The target is a bacterial 4Fe-4S dicluster domain-containing protein.

Target sequence: MATKITEECINCGACEPECPNTAIYEGGVEYELNGEMHPPLSDDIYYIVPEKCTECVGFFDQEQCAAVCPVDCCIPDPDRPETEEVLLERAKQLHPDTEFPDPPPSRFRT

Starting minibinder sequence: GLEEYAFLSAREIDEILEAMKREFARMRRIYFRLKREGSAEGRRIMREMRGHMRREGEIFAFFVRRRAALAQ

The predicted pose of the binder on its target:
């Protein structure tokens, strides 16, 4: 499931370049998914596209957006739990040319 | 630039990160006060604050990365 950015966001942008899946967008900016452009999910704060978020499974053992947020507003969405296996499969679909380590980095084994 | 900080200890970086988090908390309180007030002057100040917070966010992320590297 996705990590979410809460209304406490101060729009510093530190999180956007840290996402391995390019899932984070500035408020008001349309996002890309599967080659199509979509309306922004927020007009006034940074936002995470859930279909592109793997909670960093596949790349890091800690969510990178949470690590660099100075106000701690990047939190797991408790209404969207997903297993490590689902998140890894999403990572493989988003990055079909990437070879992932076995086992891949994952917050679920830390 | 930021390379001049390459030799800081983990403790020194932790102190910098904590000081920056306090500054972000202060800026956040001001930002949300202005947002609640809703004036045109407040909106102009908020735009300037977003620019400053973006620059400070880049610096904060640098020190987060540097601190993580020292833990390895």
């Amino acid at each position: 499931m996705a990590t979410k950015i809460t209304e406490e966001c101060i729009n510093c942008g530190a999180c956007e370049p840290e996402c391995p899946n390019t899932a984070i967008y500035e408020g008001g900016v349309e996002y890309e998914l599967n080659g199509e452009m979509h309306p922004p999910l927020s007009d006034d704060i940074y936002y995470i596209v859930p279909e592109k978020c793997t909670e960093c499974v596949g790349f890091f053992d800690q969510e990178q957006c949470a690590a660099v947020c100075p106000v701690d507003c990047c939190i797991p969405d408790p209404d969207r739990p997903e297993t490590e296996e689902v998140l890894l499969e999403r990572a493989k679909q988003l990055h079909p040319d990437t070879e992932f380590p076995d086992p891949p980095p994952s917050r679920f084994r830390t | 630039g930021l390379e001049e900080y390459a030799f800081l200890s983990a403790r020194e970086i932790d102190e910098i990160l904590e000081a920056m988090k306090r500054e972000f908390a202060r800026m956040r309180r001001i930002y949300f006060r202005l947002k609640r007030e809703g004036s045109a002057e407040g909106r102009r100040i908020m735009r300037e604050m977003r620019g400053h917070m973006r620059r400070e966010g880049e610096i904060f992320a640098f020190f987060v990365r540097r601190r993580a590297a020292l833990a390895q």

All structures and binding outcomes here are computational estimates, and none has been measured.

What happens when Lys21, on the binder's first helix, changes to Phe?

Prediction: The variant is a far poorer predicted binder than the starting design, which remains the parent sequence. Lys21 forms a salt bridge with Asp72 in a target loop, whereas the Phe variant cannot be placed reliably on the target. An uncharged ring is probably a poor partner for that carboxylate.

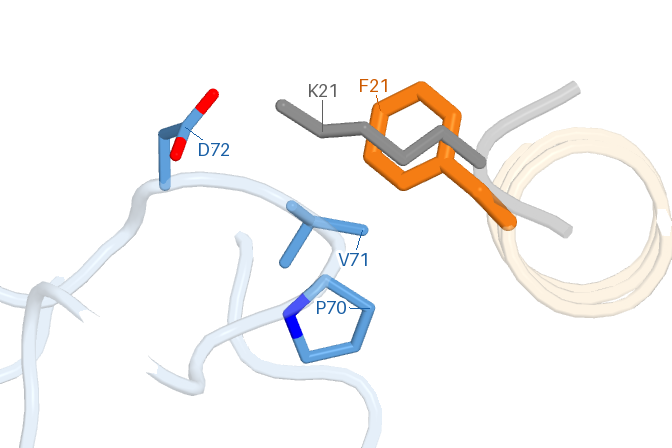
Lys21 to Phe near target Pro70, Val71 and Asp72, with the old side chain in gray, the new one in orange and the target's residues in blue. Here and below, any dashes link polar atoms that lie close in one sampled model; the text counts only contacts that most of the models share.

How does Lys35 to Arg, farther along the same helix, fare?

Prediction: Predicted affinity is essentially unchanged, and the parent sequence keeps Lys. Its salt bridge with target Asp44 gives way to glancing contacts between Arg and the target's Glu7, Asp44 and Ile45. A positive charge near this acidic patch may matter more than one particular pairing.

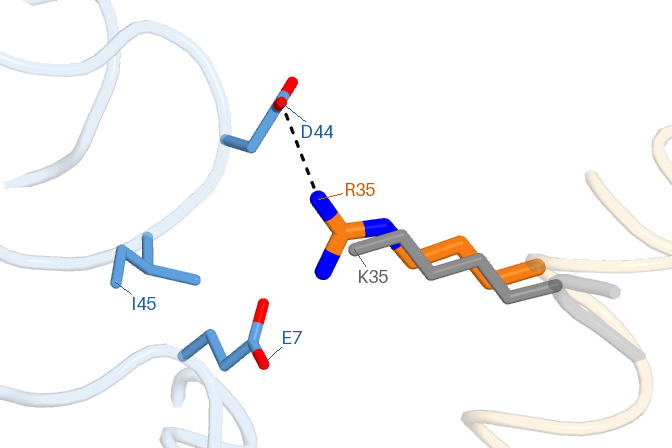
Lys35 to Arg beside target Glu7, Asp44 and Ile45.

What does Phe24 to Ile do on the first helix?

Prediction: It is expected to make little difference, so Phe stays. The ring rests against target Ile10 and Pro70, while Ile reaches only Pro70. A smaller hydrophobic side chain seems adequate here.

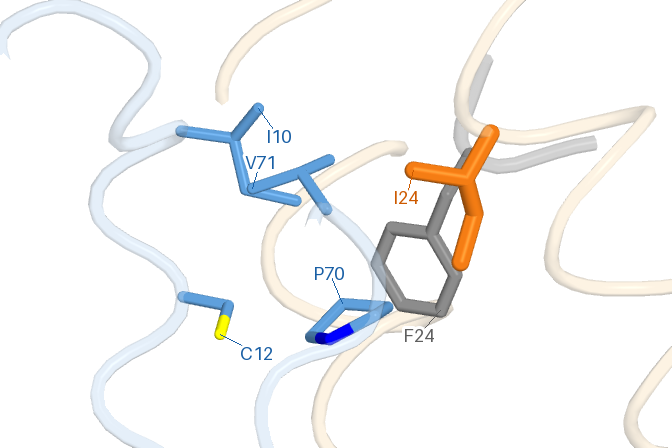
Phe24 to Ile with target Ile10, Cys12, Pro70 and Val71.

What about Arg65 to Glu, on the binder's second helix?

Prediction: Predicted affinity decreases sharply, and Arg is retained. It makes a salt bridge with target Glu18 and a hydrogen bond to target Gln64. With Glu, no dependable bound arrangement emerges, plausibly because reversing the charge turns attraction to Glu18 into repulsion.

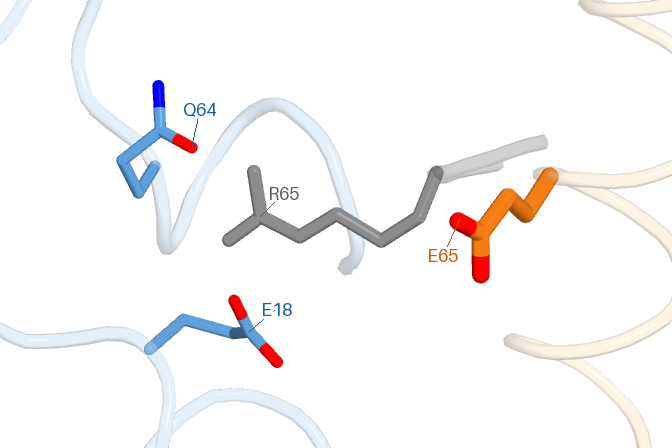
Arg65 to Glu near target Glu18 and Gln64.

How does the second helix respond to Val64 to Arg?

Prediction: This substitution is expected to hurt badly and is dropped. Val64 makes a nonpolar contact with Val68 on a target helix, but the Arg variant has no well-defined position on the target. A long, charged side chain may be hard to fit where compact Val sits.

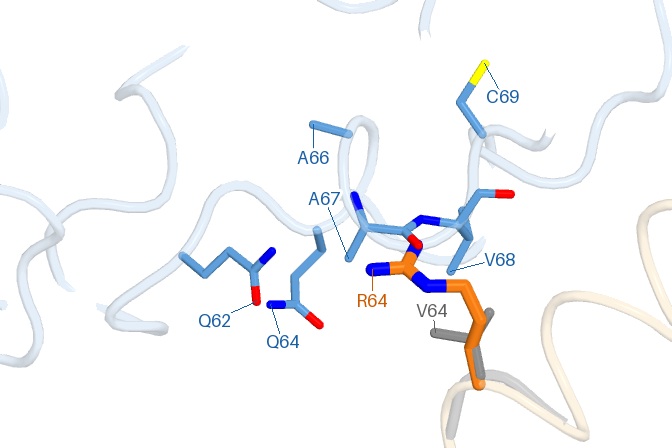
Val64 to Arg, laid onto the parent's pose, with target Gln62, Gln64, Ala66, Ala67, Val68 and Cys69.

What does Val64 to Lys do at the same spot?

Prediction: Lys gives a poorer predicted binder than the parent sequence, though the loss is smaller than with Arg. The modelled complex is too uncertain to say what replaces the contact with target Val68. Length, charge or both could be responsible, and Val stays.

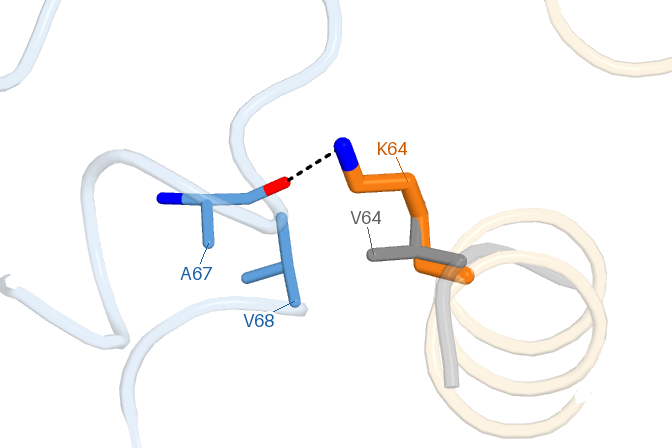
Val64 to Lys beside target Ala67 and Val68.

What follows from Gly57 to Val, in the middle of the second helix?

Prediction: Predicted affinity decreases steeply, so Gly is kept. It only grazes target Cys12 and Ala14, yet the Val variant finds no convincing fit. Having no side chain may be what lets the helix approach this target loop, in which case a branched residue would crowd it.

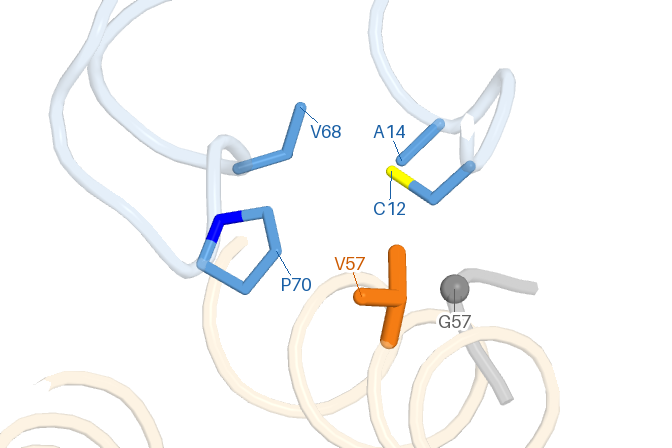
Gly57 to Val with target Cys12, Ala14, Val68 and Pro70.

Back at binder position 64, how does Val64 to Leu compare?

Prediction: Leu is expected to hurt and is not adopted. Where Val lies against target Val68, Leu leaves the binder's placement unresolved. Since Leu is nonpolar, charge alone cannot explain the losses at this position. All three replacements are longer than Val, which suggests limited room.

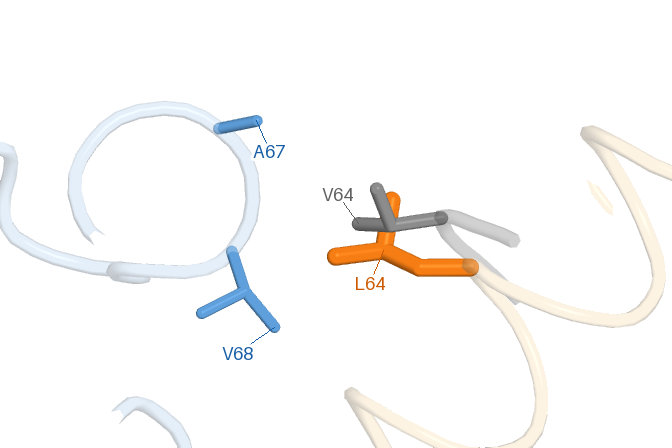
Val64 to Leu next to target Ala67 and Val68.

What is the effect of Phe60 to Leu, one helical turn away?

Prediction: The result is a poorer predicted binder, and Phe remains. Its ring lies across target Val68 and Pro70, whereas the Leu variant yields no trustworthy picture of the interface. Leu is also hydrophobic, but may be too small to cover both residues.

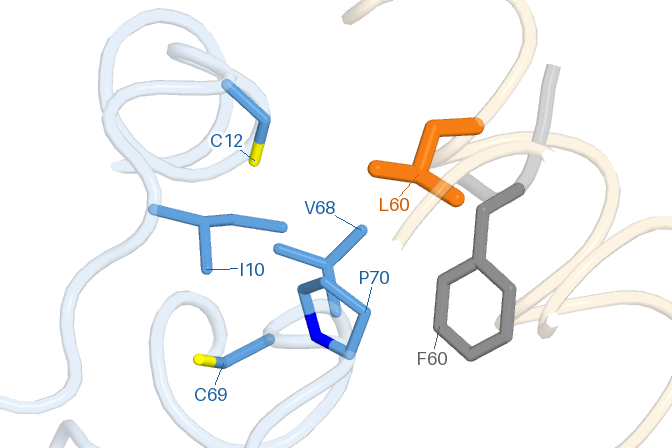
Phe60 to Leu among target Ile10, Cys12, Val68, Cys69 and Pro70.

What happens with Phe32 to His, on the first helix?

Prediction: Predicted affinity increases, and this variant becomes the parent sequence. Phe simply leans against Glu8 in a target loop. His keeps that contact and adds a hydrogen bond to the Glu8 backbone, while the binder's neighboring Tyr31 gains contact with target Ile10. A ring that can also hydrogen-bond appears to suit this polar stretch of the loop.

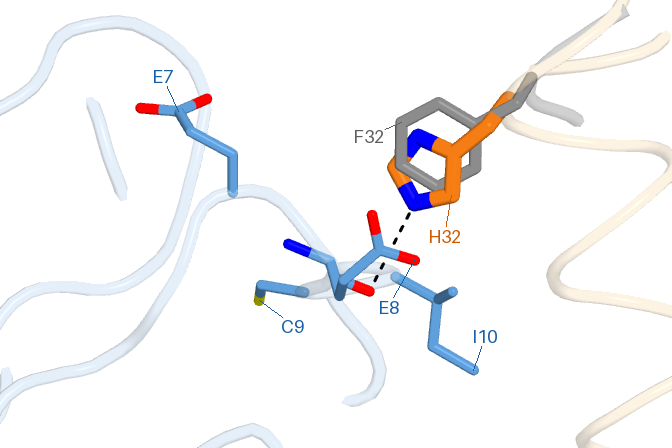
Phe32 to His alongside target Glu7, Glu8, Cys9 and Ile10.

With His32 in place, how does Ala61 to Glu fare on the second helix?

Prediction: It makes a much poorer predicted binder and is set aside. Ala61 nestles against target Val68, and with Glu the complex can no longer be modelled with confidence. The likely difficulty is forcing a larger, charged group into a close nonpolar contact.

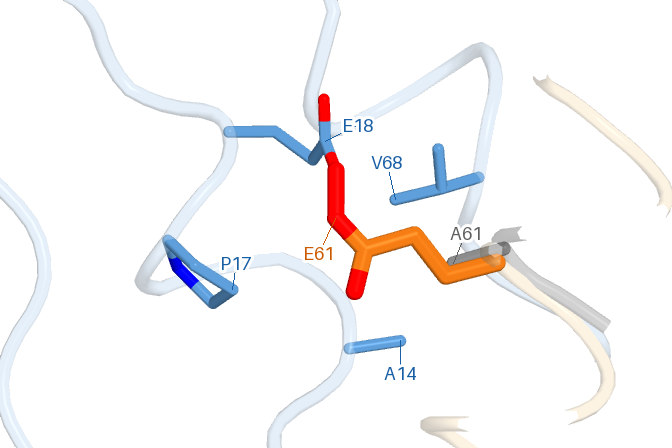
Ala61 to Glu near target Ala14, Pro17, Glu18 and Val68.

What does His32 to Asn do on the first helix?

Prediction: Predicted affinity decreases, so His is retained. Asn holds no lasting contact with the target, giving up both the packing and the backbone hydrogen bond at Glu8. Binder Tyr31 also loses its contact with target Ile10 and its hydrogen bond to target Asn11, and binder Arg50 comes away from Asn11. Hydrogen-bonding groups seem insufficient without the reach and shape of the ring.

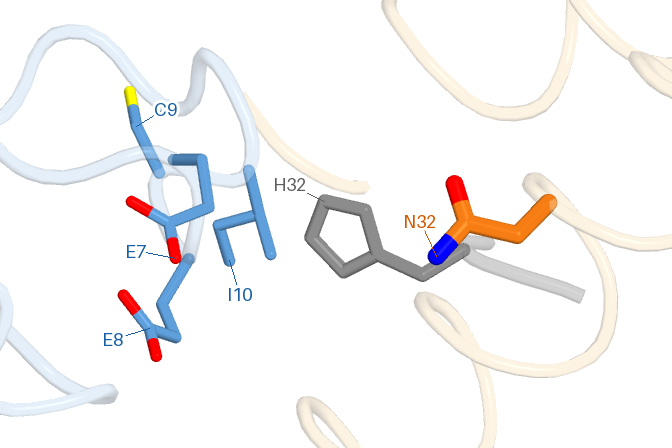
His32 to Asn with target Glu7, Glu8, Cys9 and Ile10.

And how does His32 to Glu compare with the parent sequence?

Prediction: Glu is also expected to hurt, and His stays. The contacts with target Glu8 disappear with nothing stable in their place. Elsewhere, binder Lys21 and Arg28 lose their salt bridges with target Asp72 and Glu8 respectively, and binder Tyr31 leaves target Ile10. Like Asn, Glu lacks a ring, and its charge may also be unwelcome beside an acidic loop.

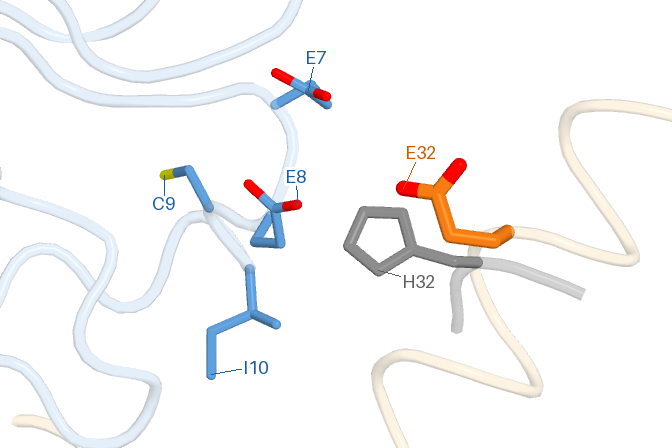
His32 to Glu beside target Glu7, Glu8, Cys9 and Ile10.

What comes of Met53 to Phe, on the second helix?

Prediction: This is a better predicted binder, and Phe53 joins His32 in the parent sequence. Both Met and Phe sit against target Ile10 and Cys12, so the partners alone do not explain the gain. A broad, rigid ring may cover this nonpolar patch better than a flexible chain. Binder Lys35 also picks up a salt bridge with target Glu7.

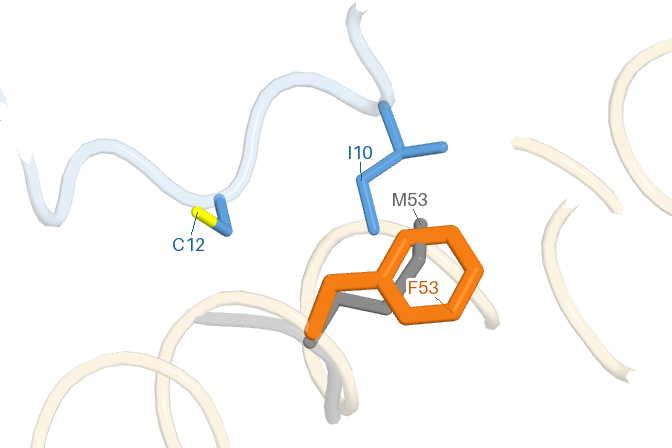
Met53 to Phe with target Ile10 and Cys12.

How does Ile59 to Leu, on the same helix, turn out?

Prediction: Predicted affinity holds about level, and the parent sequence keeps Ile. Neither side chain consistently touches the target. The salt bridge between binder Lys35 and target Glu7 is lost at no evident cost, which suggests that it contributes little.

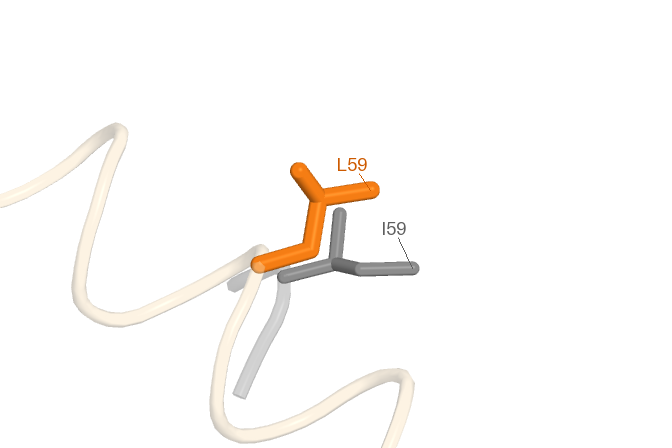
Ile59 to Leu, with no target residue close enough to be drawn.

What happens with Arg28 to Ala, on the first helix?

Prediction: The substitution is expected to help, and it enters the parent sequence alongside His32 and Phe53. Arg28 forms a salt bridge with target Glu8, lies against Ile10 and Val71, and hydrogen-bonds to the Val71 backbone. Ala merely brushes Ile10 and Val71, so the local contacts do not account for the improvement. Removing a bulky side chain may let the binder settle differently, and binder Arg54 does gain a hydrogen bond to target Tyr46.

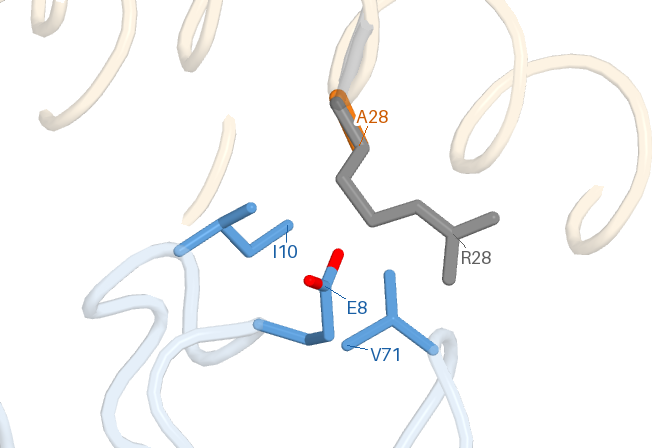
Arg28 to Ala near target Glu8, Ile10 and Val71.

In this parent sequence, what does Phe60 to Leu do?

Prediction: Predicted affinity decreases, as it does in the starting design, and Phe is kept. Leu still meets target Pro70 but no longer Val68, while the ring spans both. The hydrogen bond from binder Arg54 to target Tyr46 is also lost. This fits the idea that the site needs a wide hydrophobic surface.

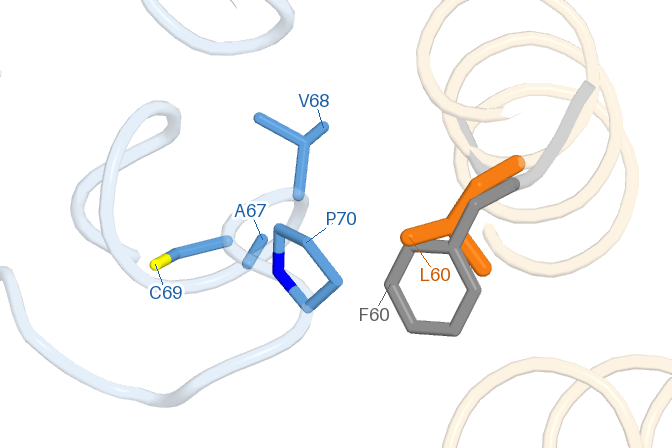
Phe60 to Leu with target Ala67, Val68, Cys69 and Pro70.

What about Phe60 to Val?

Prediction: Val gives a far poorer predicted binder and is not carried forward. It loses target Pro70 and only skims Val68, and the binder's adjacent Ala61 loses its own contact with Val68. From Phe to Leu to Val, the predictions worsen as the side chain shrinks, presumably because less of the patch is covered.

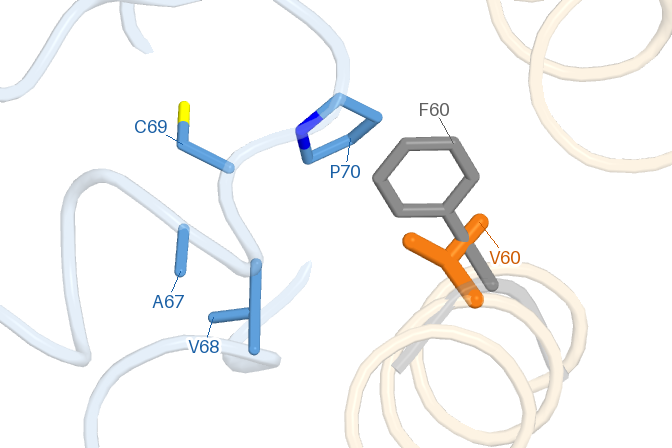
Phe60 to Val beside target Ala67, Val68, Cys69 and Pro70.

How does Val64 to Leu fare in the current parent sequence?

Prediction: It is again expected to hurt, so Val remains. Here Val64 touches both Ala67 and Val68 on the target helix. Leu keeps only Val68, and binder Ala61 loses contact with that residue, as though the longer side chain props the two helices apart.

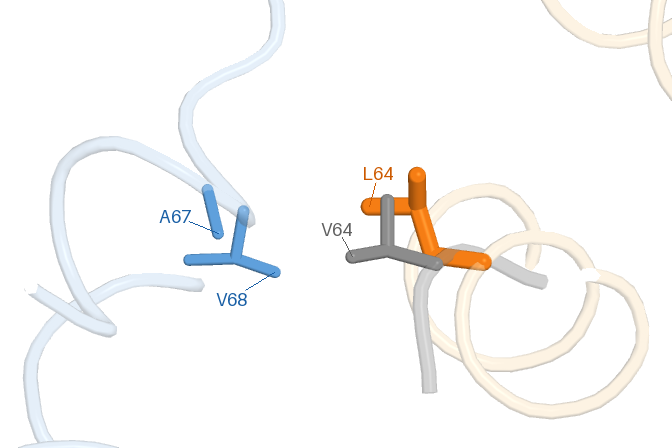
Val64 to Leu near target Ala67 and Val68.

The best design of the series combines Arg28 to Ala, Phe32 to His and Met53 to Phe. It is a far better predicted binder than the starting design, and its interface is modelled with confidence.

Final sequence: GLEEYAFLSAREIDEILEAMKREFARMARIYHRLKREGSAEGRRIMREMRGHFRREGEIFAFFVRRRAALAQ

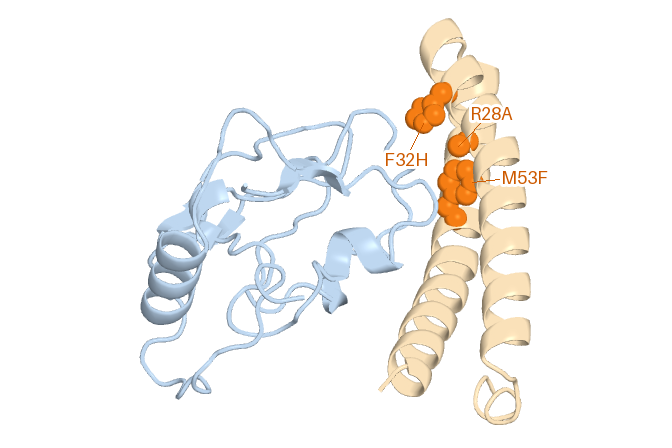
The whole final complex, with the target in pale blue, the binder in pale orange and the side chains that differ from the start as orange spheres.

For this target, the predictions favor a hydrophobic center with carefully sized side chains. Aromatic rings do best at binder position 53, against target Ile10 and Cys12, and at position 60, across target Val68 and Pro70. Binder Phe24 covers target Ile10 and Pro70, though Ile serves about as well. Small residues are preferred at the binder's Ala28, Gly57, Ala61 and Val64, the last two lying against target Val68.

Around that center, the predictions favor polar rings and positive charges. Binder His32 hydrogen-bonds to the backbone of target Glu8, and binder Lys21, Lys35 and Arg65 pair with target Asp72, Asp44 and Glu18 respectively, with Arg an acceptable alternative at position 35. Binder Tyr31 and Arg50 meet target Asn11, and binder Arg54 reaches target Glu26 and Tyr46, although no variant tests those three positions. The changes to avoid are replacing the positive charge at binder position 21 or 65, adding bulk or charge at 57, 61 or 64, shrinking the side chain at 60, and trading the ring at 32 for Asn or Glu.